# Side-chain recognition between a minibinder and a DUF7768 protein

The target is a DUF7768 domain-containing protein from Bacteroidota, and the sequence shown may be just one domain of it. The binding site is mostly helical and mixes charged side chains with nonpolar ones. A 73-residue minibinder meets it with two helices. All the complexes described here are computer models, and the binding outcomes are predictions drawn from them, not measurements.

Target sequence: MKIVYIAHPISGDIAGNLEKIRQIVRKINLECADIVPFAPYWVDCHALDDTIPSERERGIKNDTEFFKRGVIDEVWLFGDRISFGMQCEIEMAVSLGISVVNHQNNEDKAS

Starting binder: MTRYEAELEYLARELFADYEELKRAQAAGKSSKIIQFLRIKLFPLLAIYEEYAAEQGLPEDPAVDEVRAEAAQ

Each mutant makes one swap in the best design so far and is compared with that design.

## Glu7Lys

Glu7, in the binder's first helix, lies against the target's Ser54 and hydrogen-bonds to it, backbone included. Were the binder to take on Glu7Lys, the predicted result would be a large loss of binding. The mutant finds no reliable pose and is dropped. Lysine probably fails because it cannot accept hydrogen bonds as a carboxylate does.

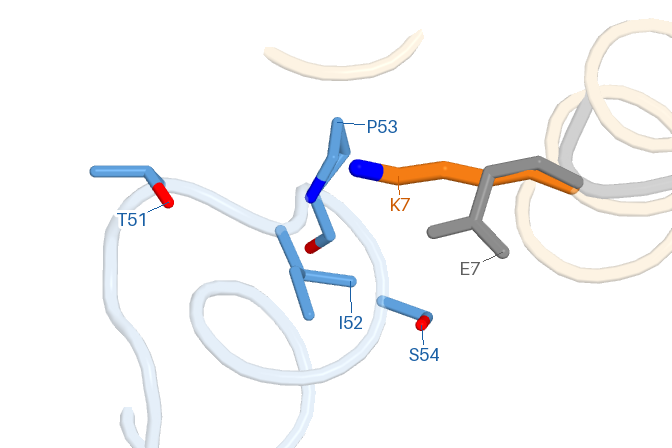
Glu7Lys laid onto the earlier pose near target Pro53 and Ser54, with the old side chain gray, the new one orange and target residues blue. The close-ups each come from a single predicted structure, whose polar contacts are dashed; the text follows the consensus of the predictions, so the two can differ.

## Phe43Arg

Phe43, in the binder's second helix, only grazes the target's Phe84, Cys88 and Glu91. Under Phe43Arg, the predicted affinity moves upward, and the swap is kept. Arg43 forms a salt bridge with Glu91, which plausibly contributes more than the loosely placed ring did.

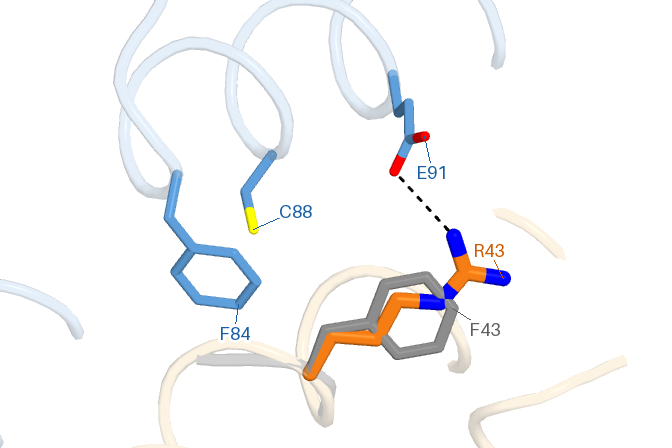
Phe43Arg with target Phe84, Cys88 and Glu91.

## Leu45Thr

The binder's Leu45, also in the second helix, rests on the target's Ile60 and Lys61. According to the prediction, the Leu45Thr variant binds better than the best design so far, which it replaces. Thr45 lies against the target's Glu57 and hydrogen-bonds to it. A small hydroxyl-bearing side chain seems to suit this charged neighborhood better than leucine.

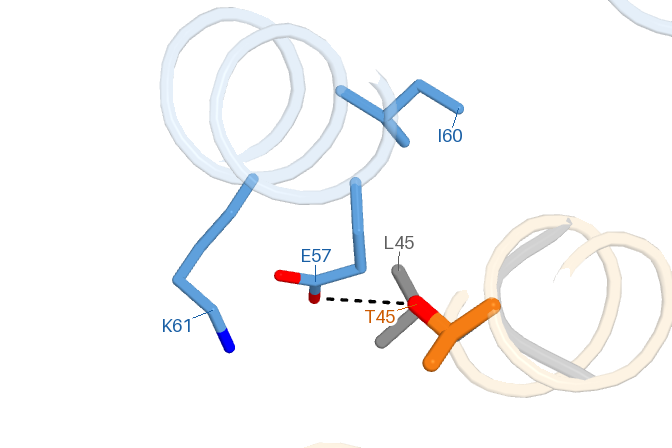
Leu45Thr with target Glu57, Ile60 and Lys61.

## Ile40Ala

Ile40, in the binder's second helix, sits against the target's Glu91 and Met92. With Ile40Ala, the predicted result is a large loss of binding, so isoleucine stays. No dependable pose emerges, and the likely cost is the nonpolar surface that covered Met92.

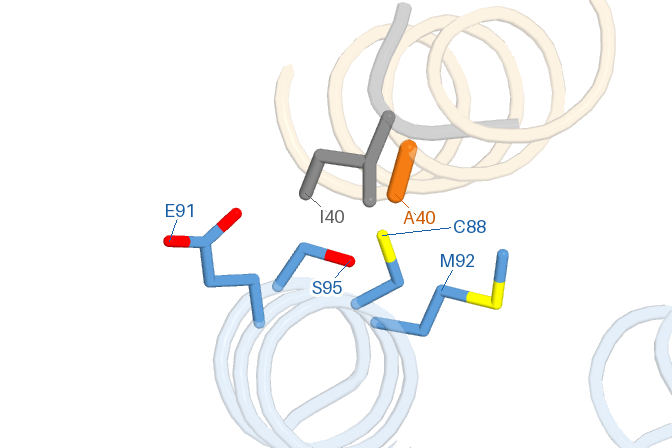
Ile40Ala laid onto the earlier pose near target Cys88, Glu91, Met92 and Ser95.

## Ile48Tyr

Farther along that helix, the binder's Ile48 nestles against the target's Pro53, Arg56 and Glu57. Under Ile48Tyr, the computed affinity falls steeply, and the swap is discarded. Tyr48 still reaches Pro53 and Arg56 but loses Glu57, and the binder's Glu7 gives up part of its hold on Ser54. The ring may be too bulky to let both helices settle.

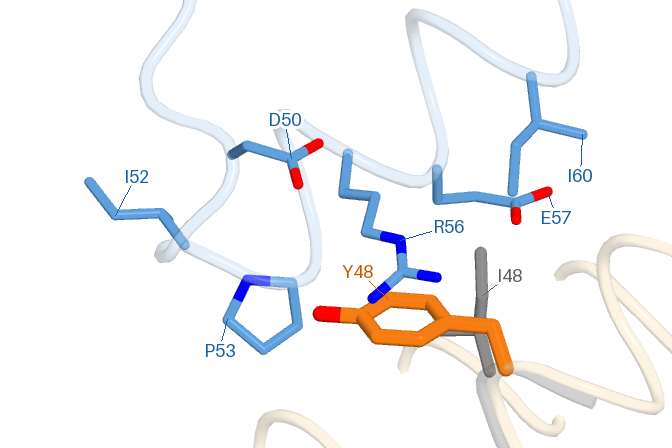
Ile48Tyr with target Pro53, Arg56, Glu57 and Ile60.

## Pro44Val

The binder's Pro44, within the second helix, touches the target's Ile60 and Cys88. The prediction has the Pro44Val variant binding far worse than the best design so far, and proline is retained. Valine touches the same residues, but the Arg43 salt bridge disappears, and the binder's Phe37 and Lys41 leave the target's Thr64. Proline may shape the helix in a way that positions these neighbors.

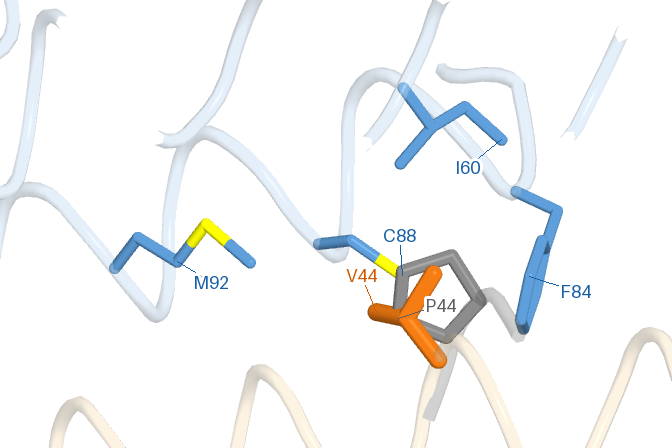
Pro44Val with target Ile60, Phe84, Cys88 and Met92.

## Glu14Leu

Glu14, in the binder's first helix, forms a salt bridge with the target's Lys61 while lying against the like-charged Glu57. Were the binder to take on Glu14Leu, binding would be expected to weaken, so glutamate stays. Leucine keeps the Glu57 contact and removes the charge conflict, but sacrifices the bridge. The attraction apparently outweighs the repulsion.

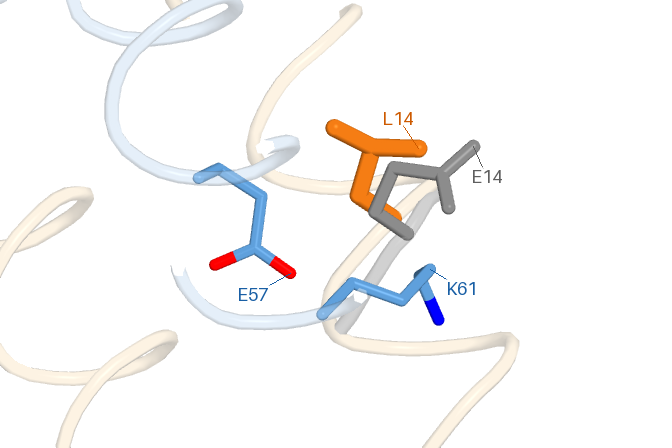
Glu14Leu with target Glu57 and Lys61.

## Ile48Phe

This swap puts phenylalanine where the binder's Ile48 meets the target's Pro53, Arg56 and Glu57. Under Ile48Phe, the modelled affinity moves downward, and the mutant is set aside. Phe48 keeps those partners and adds Ile60, yet the binder's Glu7 again loosens from Ser54, and its Leu11 leaves Pro53. As with tyrosine, a ring here seems to unseat the first helix.

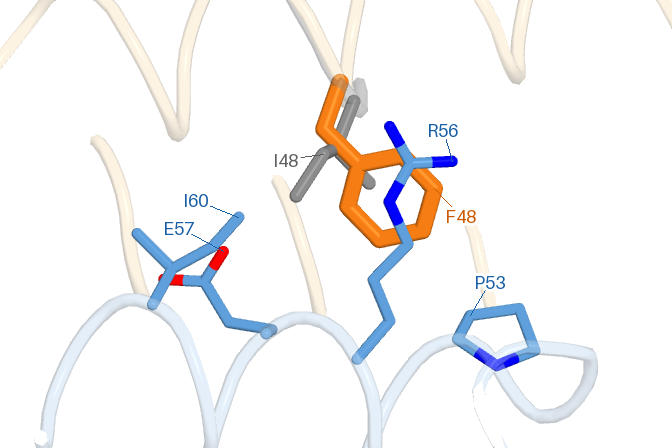
Ile48Phe with target Pro53, Arg56, Glu57 and Ile60.

## Arg43Lys

The binder's Arg43 pairs with the target's Glu91. According to the prediction, the Arg43Lys variant binds about as well as the best design so far, which keeps its arginine. Lysine makes the same salt bridge, suggesting that positive charge matters more here than the group carrying it.

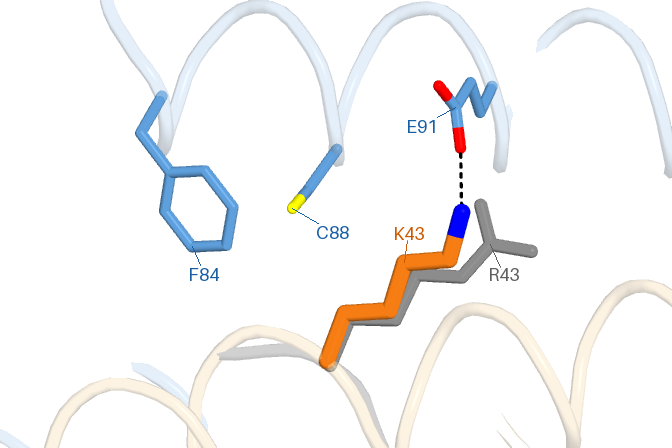
Arg43Lys with target Phe84, Cys88 and Glu91.

## Ala12Gly

Ala12, in the binder's first helix, has no lasting contact with the target. Adopting Ala12Gly would bring a predicted loss of binding, so alanine remains. Glycine makes no steady contact either, but the binder's Thr45 loses its hydrogen bond to Glu57. The effect is probably indirect, since glycine's flexibility tends to destabilize helices.

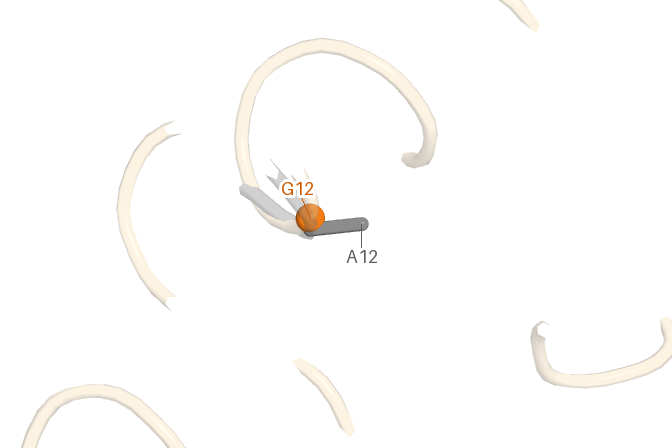
Ala12Gly, with no target residue near enough to be drawn.

## Ile48Glu

Here an acid replaces the binder's Ile48, which lies against the target's Pro53, Arg56 and Glu57. Under Ile48Glu, the predicted affinity drops sharply, and the swap is rejected. The model offers no trustworthy pose. Although Arg56 is a potential partner, glutamate presumably forfeits nonpolar packing and brings negative charge close to Glu57.

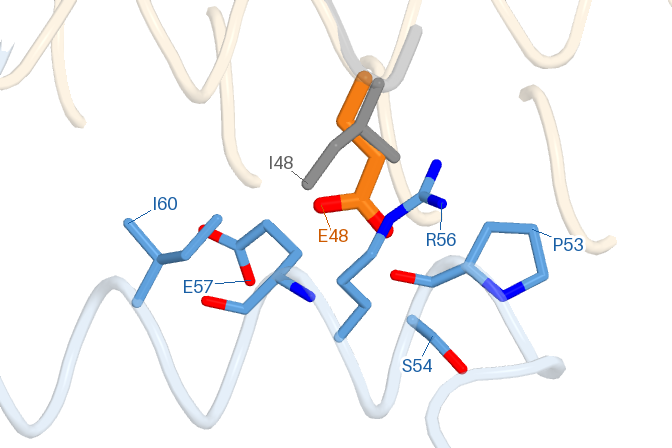
Ile48Glu laid onto the earlier pose near target Pro53, Arg56, Glu57 and Ile60.

## Lys41Gln

Lys41, in the binder's second helix, rests on the target's Thr64, close to the like-charged Lys68. The Lys41Gln variant is predicted to bind better than the best design so far and takes its place. Gln41 keeps the Thr64 contact and hydrogen-bonds to Lys68. The neutral amide appears to turn a repulsion into an attraction.

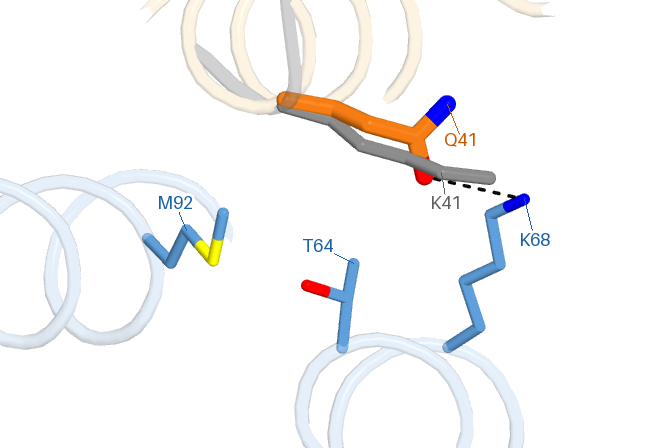
Lys41Gln with target Thr64, Lys68 and Met92.

## Leu11Arg

Leu11, in the binder's first helix, lies against the target's Pro53 and Glu57. Were the binder to take on Leu11Arg, the computed result would be much weaker binding, so leucine stays. Arg11 gains a salt bridge with Glu57 and touches Pro53 and Ser54, but the binder's Glu7 loses its hydrogen bonds to Ser54. The long side chain may displace an interaction worth more than the one it adds.

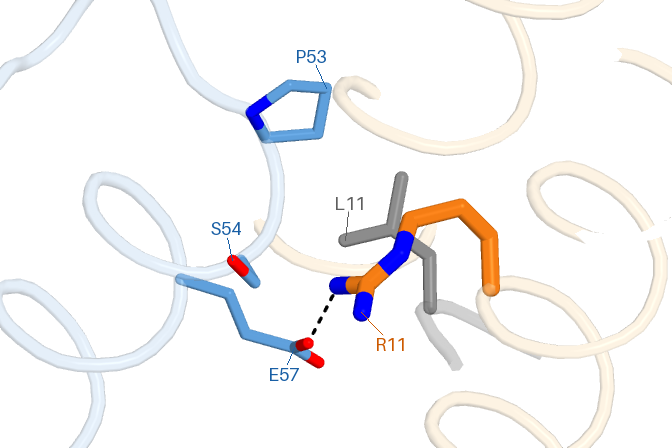
Leu11Arg with target Pro53, Ser54 and Glu57.

## Tyr52Leu

Tyr52, in the binder's second helix, leans on the target's Pro53. Under Tyr52Leu, the predicted affinity hardly moves, and tyrosine is retained. Leucine also covers Pro53, so neither the ring nor its hydroxyl seems essential.

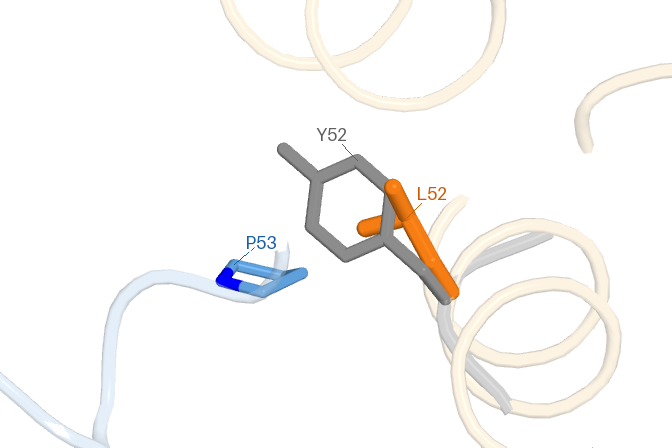
Tyr52Leu with target Pro53.

## Glu21Lys

Glu21, in the binder's first helix, forms a salt bridge with the target's Lys68. According to the prediction, the Glu21Lys variant binds far worse than the best design so far, and it is dropped. Lys21 finds no steady partner. Reversing the charge removes the bridge and probably repels Lys68 as well.

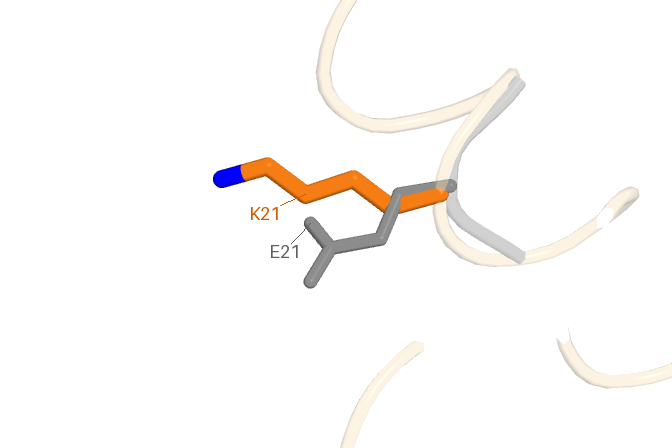
Glu21Lys, with the old binder laid onto the new pose and no target residue near enough to be drawn.

## Ile40Ala in the Gln41 background

With Gln41 now beside it, the binder's Ile40 touches the target's Cys88, Glu91 and Met92. Were this binder to take on Ile40Ala, the predicted result would be a loss of binding, so isoleucine stays. This time a pose is found, in which alanine reaches Glu91 and Met92 but not Cys88. The penalty is milder than before, though both comparisons suggest that a methyl group is too small here.

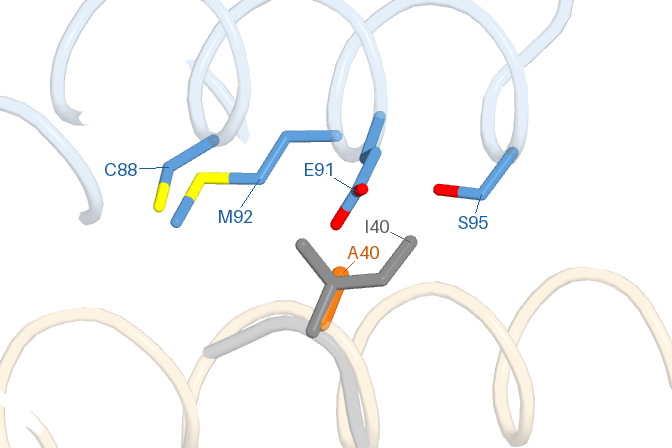
Ile40Ala with target Cys88, Glu91, Met92 and Ser95.

## The resulting design

The best design overall carries Phe43Arg, Leu45Thr and Lys41Gln. It is predicted to bind far better than the starting binder, and its interface is modelled with confidence.

Final binder: MTRYEAELEYLARELFADYEELKRAQAAGKSSKIIQFLRIQLRPTLAIYEEYAAEQGLPEDPAVDEVRAEAAQ

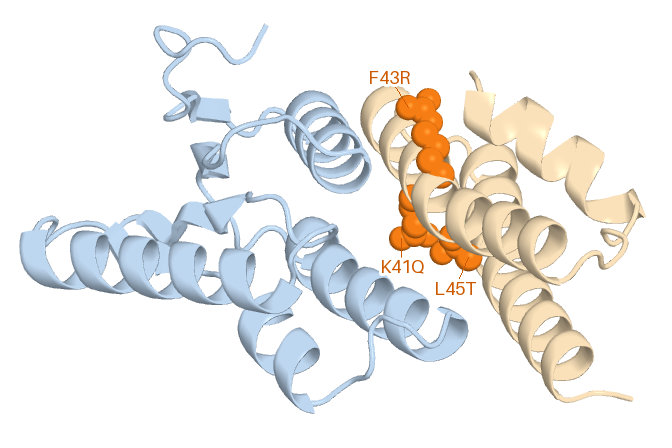
The whole final complex, with the target pale blue, the binder pale orange and the side chains changed by Lys41Gln, Phe43Arg and Leu45Thr as orange spheres.

## What this target wants from a binder

The predictions favor closely fitted nonpolar side chains: the binder's Ile40 against the target's Cys88 and Met92, Pro44 against Ile60 and Cys88, and Leu11 and Ile48 around Pro53. Binder position 52 accepts either tyrosine or leucine. The binder's Phe37 also covers the target's Phe67, Met92 and Leu96, although no swap tests its importance.

Around this packing, they favor matched polar partners. The binder's first helix does best with glutamate at positions 7, 14 and 21, facing the target's Ser54, Lys61 and Lys68 respectively. Its second helix benefits from a neutral amide at 41 for Lys68, arginine or lysine at 43 for Glu91, and threonine at 45 for Glu57.

The predictions disfavor lysine at binder positions 7, 21 and 41, rings or an acid at 48, alanine at 40, valine at 44, leucine at 14, and glycine in the helix at 12. They also warn against arginine at 11, where a new salt bridge comes at the expense of the hydrogen bonds to the target's Ser54.